User: The target is the CRISPR-associated protein Cas2 from Spirochaetales: MFVSIALDPGSEERARELSNLLAQYGFEKIQRGLWESAIVSPATLSRVKRDLDRATDAFDRIRIYQFPLEGTLVLSTLKDKKWRRLVARGGQEKTISVQTTRIVKRK

The starting design is a 72-residue minibinder: MTEEQKRSFREVLLAFLAKVQDAERVAEENGADDEVEVQPYLPAGGKSEPVVMTYGEVKYFIRVLRMFLSQL

Backbone model:
């Protein structure tokens, strides 16, 4: 499966550590904080997520996009040391939630 | 994948692409350095937090979504 990983590390040292970890798994850096691989098994992804959790603290955030698994798009976000999963699957969406896109100002 | 599965996945990808493209337009109108909230496509009756993306993430995911759509 194709997997994209967005890193929001809490420090430059952490950015380097997480980059080394993803590189060891064969991920390619596409831009600062954004890595991808087209050849990821479910078992490999589980190991990557565990290693990322071990290597991070509450100041780090990670988001994982999985494309496609059986007609699904899966997002996994690591924030405050908790994984949250969102699944979008075709054929199950009879109602689409319509929301206004908002600007989030951060300094 | 079957032709039915391809059609279903195309629907998911198109729905998410529309959301990300809307986020791109909003970010461009308000400055490229701002983060935007993207409400992801949800199953009926589900709840989810909005997805916060940088402008760079928005542009990247538009490219990824178009790539997968072109393969269907």
């Amino acid at each position: 499966m194709f997997v994209s990983i967005a890193l929001d590390p809490g420090s430059e040292e952490r950015a380097r550590e997480l980059s080394n970890l993803l590189a060891q798994y064969g991920f390619e850096k596409i831009q600062r904080g954004l890595w991808e691989s087209a050849i990821v098994s479910p078992a490999t992804l589980s190991r990557v997520k565990r290693d990322l959790d071990r290597a991070t603290d509450a100041f780090d955030r990670i988001r994982i996009y999985q494309f496609p698994l059986e007609g699904t798009l899966v997002l996994s976000t690591l924030k405050d040391k908790k994984w949250r999963r969102l699944v979008a699957r075709g054929g199950q969406e009879k109602t689409i939630s319509v929301q206004t896109t908002r600007i989030v100002k951060r300094k | 994948m079957t032709e039915e599965q391809k059609r279903s996945f195309r629907e998911v990808l198109l729905a998410f692409l529309a959301k990300v493209q809307d986020a791109e337009r909003v970010a461009e109108e308000n400055g490229a350095d701002d983060e935007v909230e993207v409400q992801p496509y949800l199953p009926a009756g589900g709840k989810s937090e909005p997805v916060v993306m940088t402008y760079g993430e928005v542009k990247y995911f538009i490219r990824v979504l178009r790539m997968f759509l072109s393969q269907l």

Where does it sit?

Model: Mostly against the target's strands. Binder helix 2 covers a largely hydrophobic patch around target F2, L34, Y65 and F67. Helix 1 runs past target L73 and A88 toward T101 and I103, while the binder's two strands reach target R63, L86 and V104. All structures and binding effects here come from computation, with nothing measured.

User: What does E57M do to the starting design?

Model: The calculation disfavors it. E57, on binder helix 2, only grazes target A6, Q31 and Y65, yet with methionine the binder cannot be placed reliably. The carboxylate may matter, though such faint contacts do not establish why. The start remains the running best.

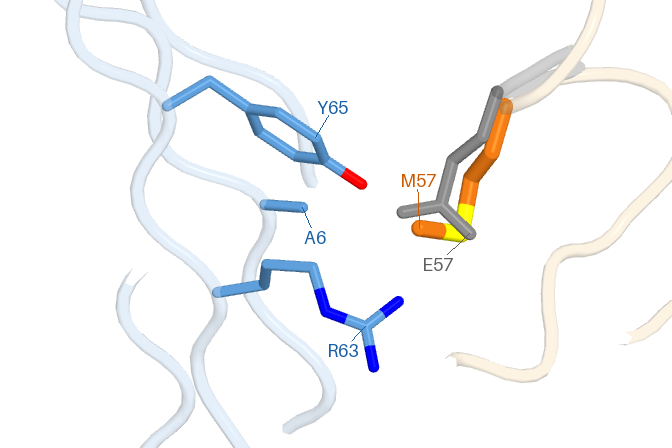
E57M laid onto the earlier pose near target A6, R63 and Y65, with the old side chain gray, the new one orange and target residues blue. The close-ups each come from a single predicted structure, whose polar contacts are dashed; only those that persist from model to model count as bonds in the text.

User: And F68Y, further along that helix?

Model: The predicted effect is neutral, so the swap is not kept. Either ring rests against target F2 and F67, suggesting that the patch tolerates an added hydroxyl without rewarding it.

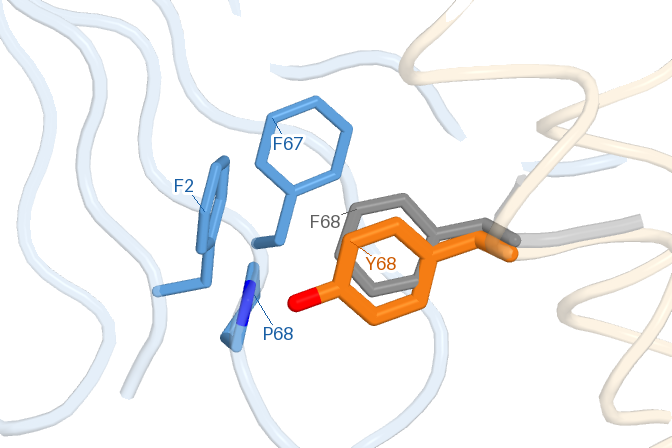
F68Y beside target F2, F67 and P68.

User: What about Q39E/V51Q, one swap on each strand?

Model: The prediction is about level, and the running best stays. Binder position 39 remains peripheral. V51 leans on target R63, whereas Q51 hydrogen-bonds to target T77 and the R84 backbone. The binder shifts, however, and its D22 and V26 lose hold of target T101 and I103, so gains and losses may cancel.

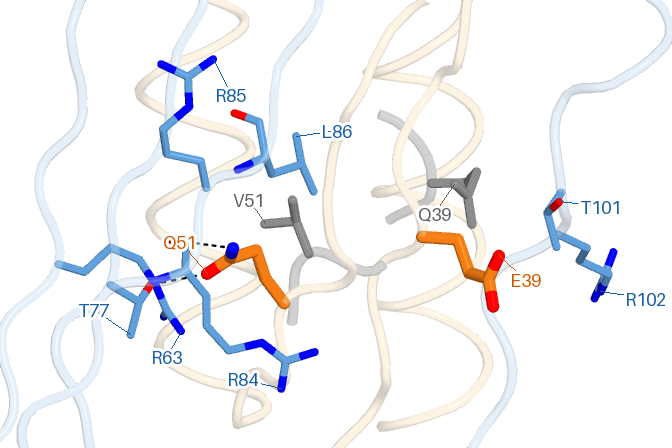
Q39E/V51Q with target R63, T77, R84, L86, T101 and R102.

User: How does F68I fare?

Model: It is expected to hurt. F68 lies against target F2 and F67, while the mutant has no dependable docked arrangement. Since tyrosine is tolerated, these target rings probably prefer a broad aromatic partner to a shorter, branched one.

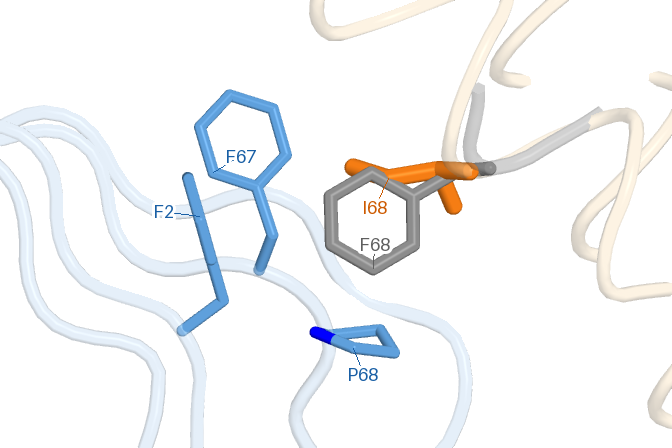
F68I laid onto the earlier pose beside target F2, F67 and P68.

User: What happens with G56Q/F68V?

Model: The predicted effect is negative. On binder helix 2, G56 just brushes target Q31 and F68 meets target F2 and F67; the mutant's placement is uncertain. Losing the ring is a plausible cause, as with isoleucine, but glutamine could also crowd position 56.

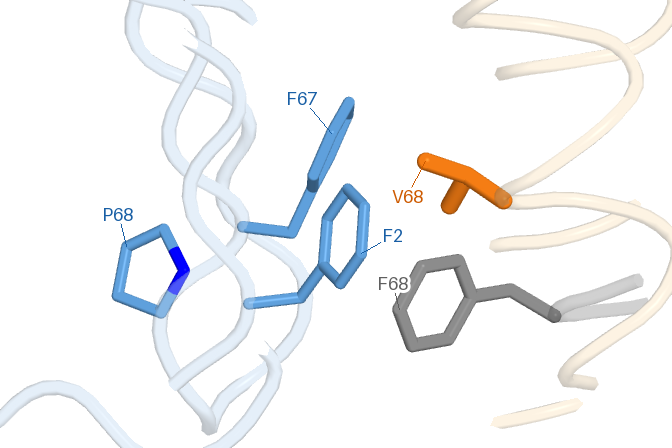
The F68V swap near target F2, F67 and P68.

User: And D22A/Y60F?

Model: This pair is disfavored by the calculation. D22 on binder helix 1 hydrogen-bonds to target T101, and Y60 on helix 2 to target S4 and E36. Both swaps remove the groups that make those bonds, and no trustworthy pose emerges. Either loss could be responsible.

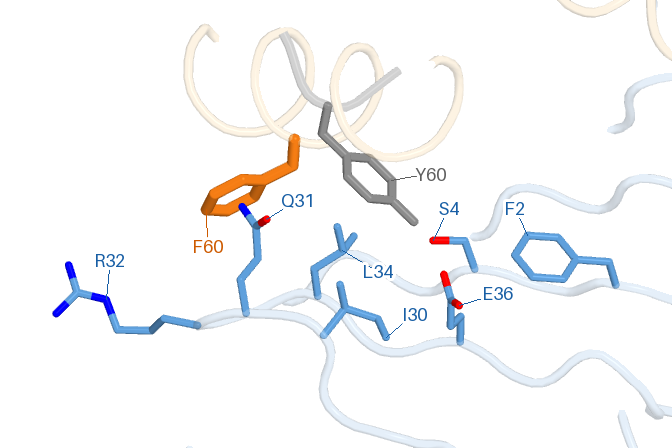
The Y60F swap among target S4, I30, L34 and E36.

User: What does Q5N/P40F give?

Model: It is expected to help and becomes the running best. Position 5, on binder helix 1, has no lasting contact before or after. On strand 1, P40 touches target L86, while F40 lies against target T101 in a shifted pose. Binder E37 gains a salt bridge to target R61 and Q39 a hydrogen bond to target R102, although binder E35 loses its bridge to target R106. Replacing proline may let the strand settle differently, but neither swap is tested alone.

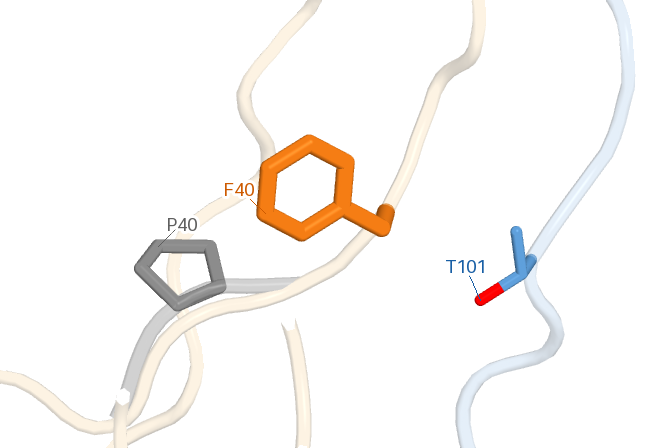
P40F beside target T101, with the old binder laid onto the new pose.

User: How about A44P/G45Q on that background?

Model: The calculation strongly disfavors it. A44, on binder strand 1, touches target L86, and the loop residue G45 forms a backbone hydrogen bond with target V87. The mutant cannot be positioned with confidence. Adding proline and removing glycine both restrict the backbone, perhaps ruling out the shape this turn needs.

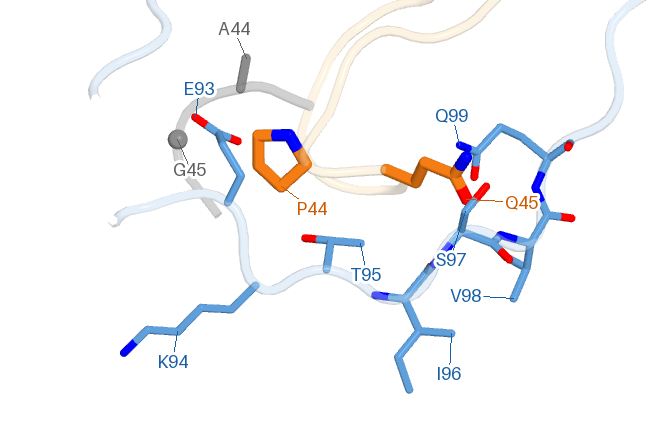
A44P/G45Q laid onto the earlier pose, with target residues E93 through Q99.

User: What is the effect of P43E?

Model: The predicted effect is positive, and the swap is carried forward. On binder strand 1, P43 rests on target E93, whereas E43 only skims target T95 and S97. Elsewhere, binder N5 meets target E70 and S8 hydrogen-bonds to the backbone of target G71 and G90, while the recent links to target R61 and R102 disappear. The local contacts do not explain the gain, which may be indirect.

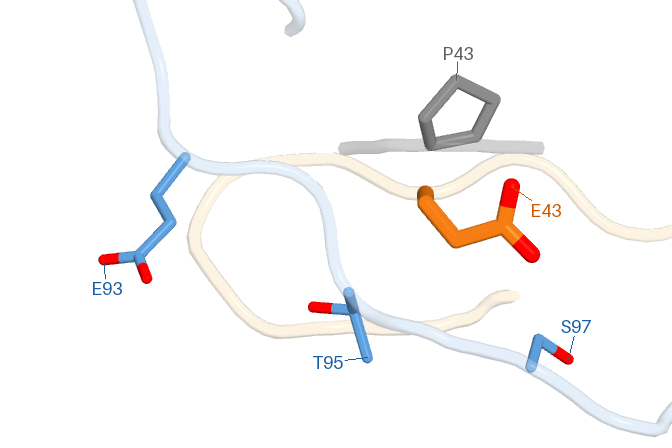
P43E near target E93, T95 and S97.

User: And F40H/E43D?

Model: The calculation favors this mutant, making it the running best. Binder H40 sits on target T101 as phenylalanine does, and D43 stays at the fringe of target T95 and S97. Binder L42 gains contact with target L75, and Y60 shifts its packing from target S4 to E36. The new hydrophobic contact could contribute, but credit cannot be assigned to either swap.

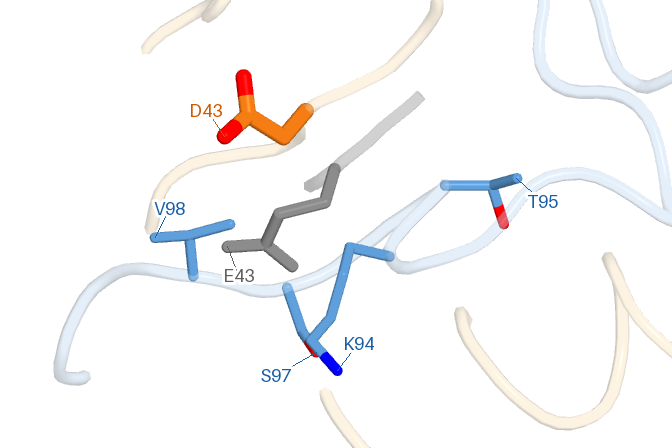
The E43D swap near target K94, T95, S97 and V98.

User: What about H40Y?

Model: It is expected to hurt considerably. Tyrosine still meets target T101, but the binder moves. Its helix 1 loses contacts from N5 to target E70 and from F9 to target P68 and G71, while binder V12 and F16 gain others. Since phenylalanine is accommodated in earlier designs, the added hydroxyl may be what disturbs the fit.

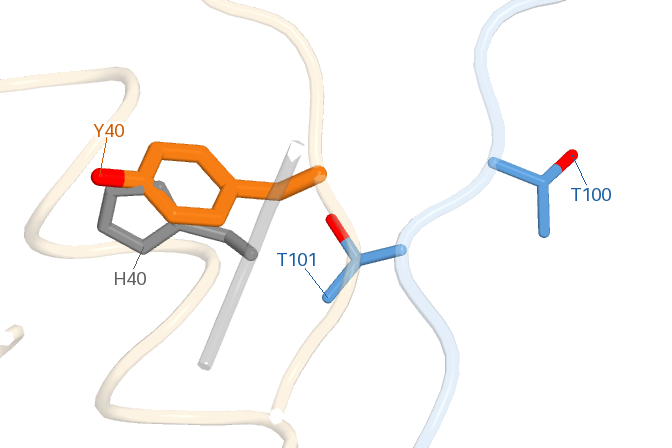
H40Y beside target T100 and T101.

User: How does E11W/Y41S come out?

Model: Its predicted effect is negative. E11, on binder helix 1, contacts target G90 and hydrogen-bonds to the G91 backbone; tryptophan loses that bond and hardly reaches G90. On strand 1, S41 retains tyrosine's contact with target Q99, though serine offers less surface. Binder F61 also loses contact with target F67. Either swap could account for the decline.

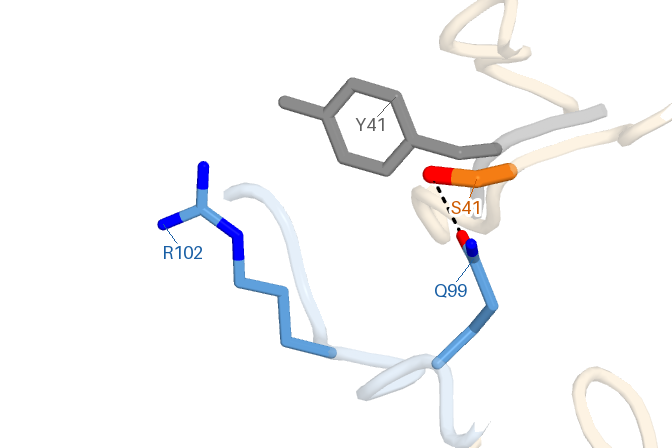
The Y41S swap near target Q99 and R102.

User: And P50Q/V51E, on strand 2?

Model: The pair is disfavored by the calculation. Binder E51 replaces valine's packing against target R63 with a salt bridge, but Q50 loses the backbone hydrogen bond that P50 makes to the same arginine. Pairing charges means stripping away some water, so the bridge may not repay the lost packing and proline's rigidity.

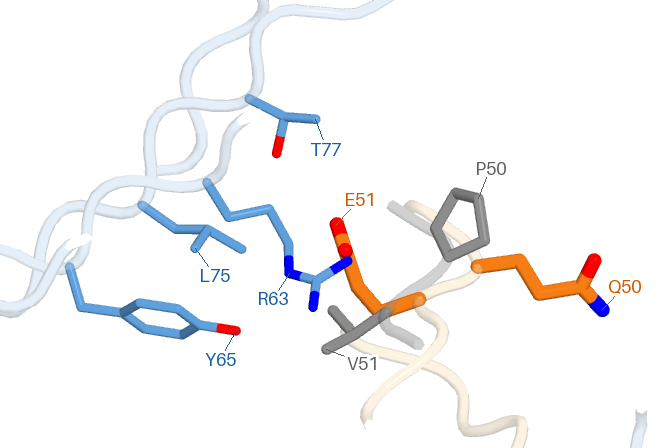
P50Q/V51E with target R63, Y65, L75 and T77.

User: What does K47R/F61M do?

Model: It is expected to help, and both swaps join the running best. Position 47, on binder strand 2, stays marginal, brushing target I96 instead of L86. On helix 2, M61 keeps phenylalanine's contacts with target Y65 and F67 but leaves target S4, which binder Y60 now packs against. Binder E57 gains packing with target L34 and a hydrogen bond to target Y65, although P50 loses its bond to target R63. Flexible methionine may let the helix seat better, but its effect is not isolated.

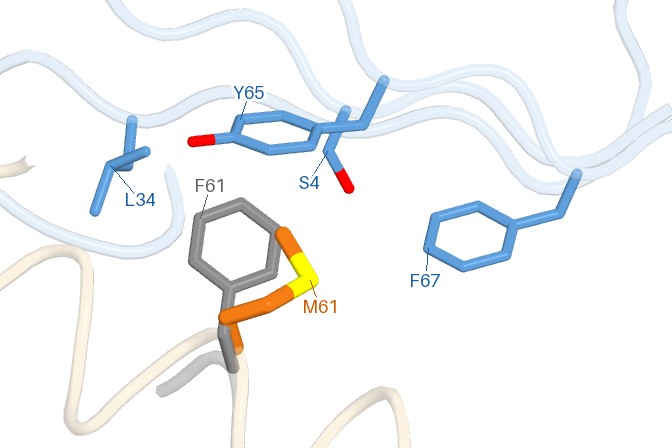
The F61M swap among target S4, L34, Y65 and F67.

User: What about Q39E/H40F?

Model: Here the predicted effect is negative. Binder E39 keeps the backbone hydrogen bond to target R102 and adds a salt bridge to it, and F40 still touches target T101. Binder E57, however, loses its bond to target Y65. Together with H40Y, this hints that histidine suits position 40 in this background, though Q39E may share the blame.

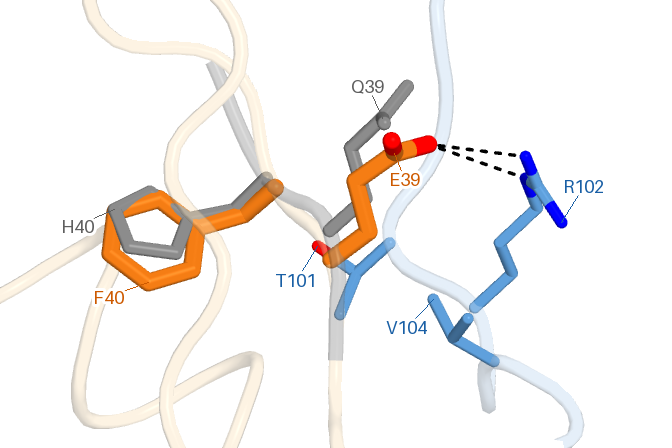
Q39E/H40F beside target T101, R102 and V104.

User: And E37R?

Model: It is heavily disfavored by the calculation. E37, on binder strand 1, lies near the like charge of target D8. Arginine turns that into a salt bridge and keeps the backbone bond to target V104, but brings its own charge close to target R61. That repulsion, or the extra bulk, may outweigh the new pairing.

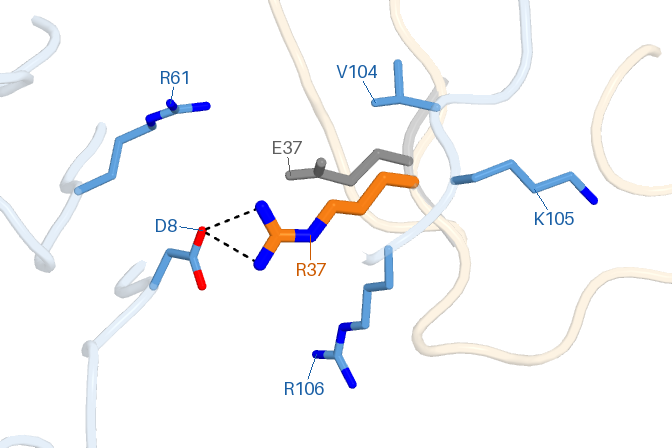
E37R among target D8, R61, V104, K105 and R106.

User: Which design is best overall?

Model: The one carrying Q5N/P40H/P43D/K47R/F61M relative to the start. The calculation favors it over the start by a wide margin, and its interface is predicted with confidence. Its sequence is: MTEENKRSFREVLLAFLAKVQDAERVAEENGADDEVEVQHYLDAGGRSEPVVMTYGEVKYMIRVLRMFLSQL

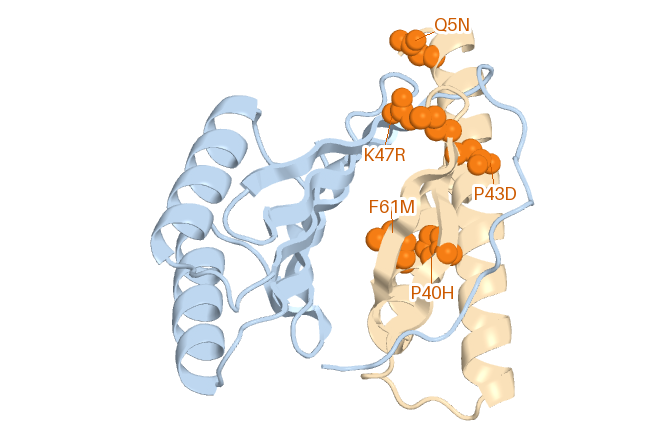
The final complex, with the target pale blue, the binder pale orange and side chains that differ from the start as orange spheres.

User: So what does this target want from a binder?

Model: The predictions favor hydrophobic cover for target F2, Y65 and F67, supplied on binder helix 2 by M61, V64, L65 and an aromatic ring at 68, where phenylalanine and tyrosine do about equally well. Polar groups border that patch: binder Y60 hydrogen-bonds to target S4 and E36, and binder E57 engages target R63 and Y65. Helix 1 extends the hydrophobic surface with F9, V12 and F16, while its S8, E11 and D22 supply hydrogen bonds.

Binder strand 1 pairs through the backbone of E37 and Q39 with target V104 and R102. The favored version has histidine at 40 against target T101, leucine at 42 against target L75, L86 and A88, and an acidic residue in place of proline at 43. Several of these preferences rest on paired swaps or on modelled contacts alone.

The predictions argue against methionine at binder position 57, a branched aliphatic residue at 68, and especially tyrosine at 40, arginine at 37 or the A44P/G45Q pair. They also give little reason to chase salt bridges for their own sake: mutants that add one at binder position 37, 39 or 51 are disfavored, so a new charge has to be judged along with its neighbors and the contacts it displaces.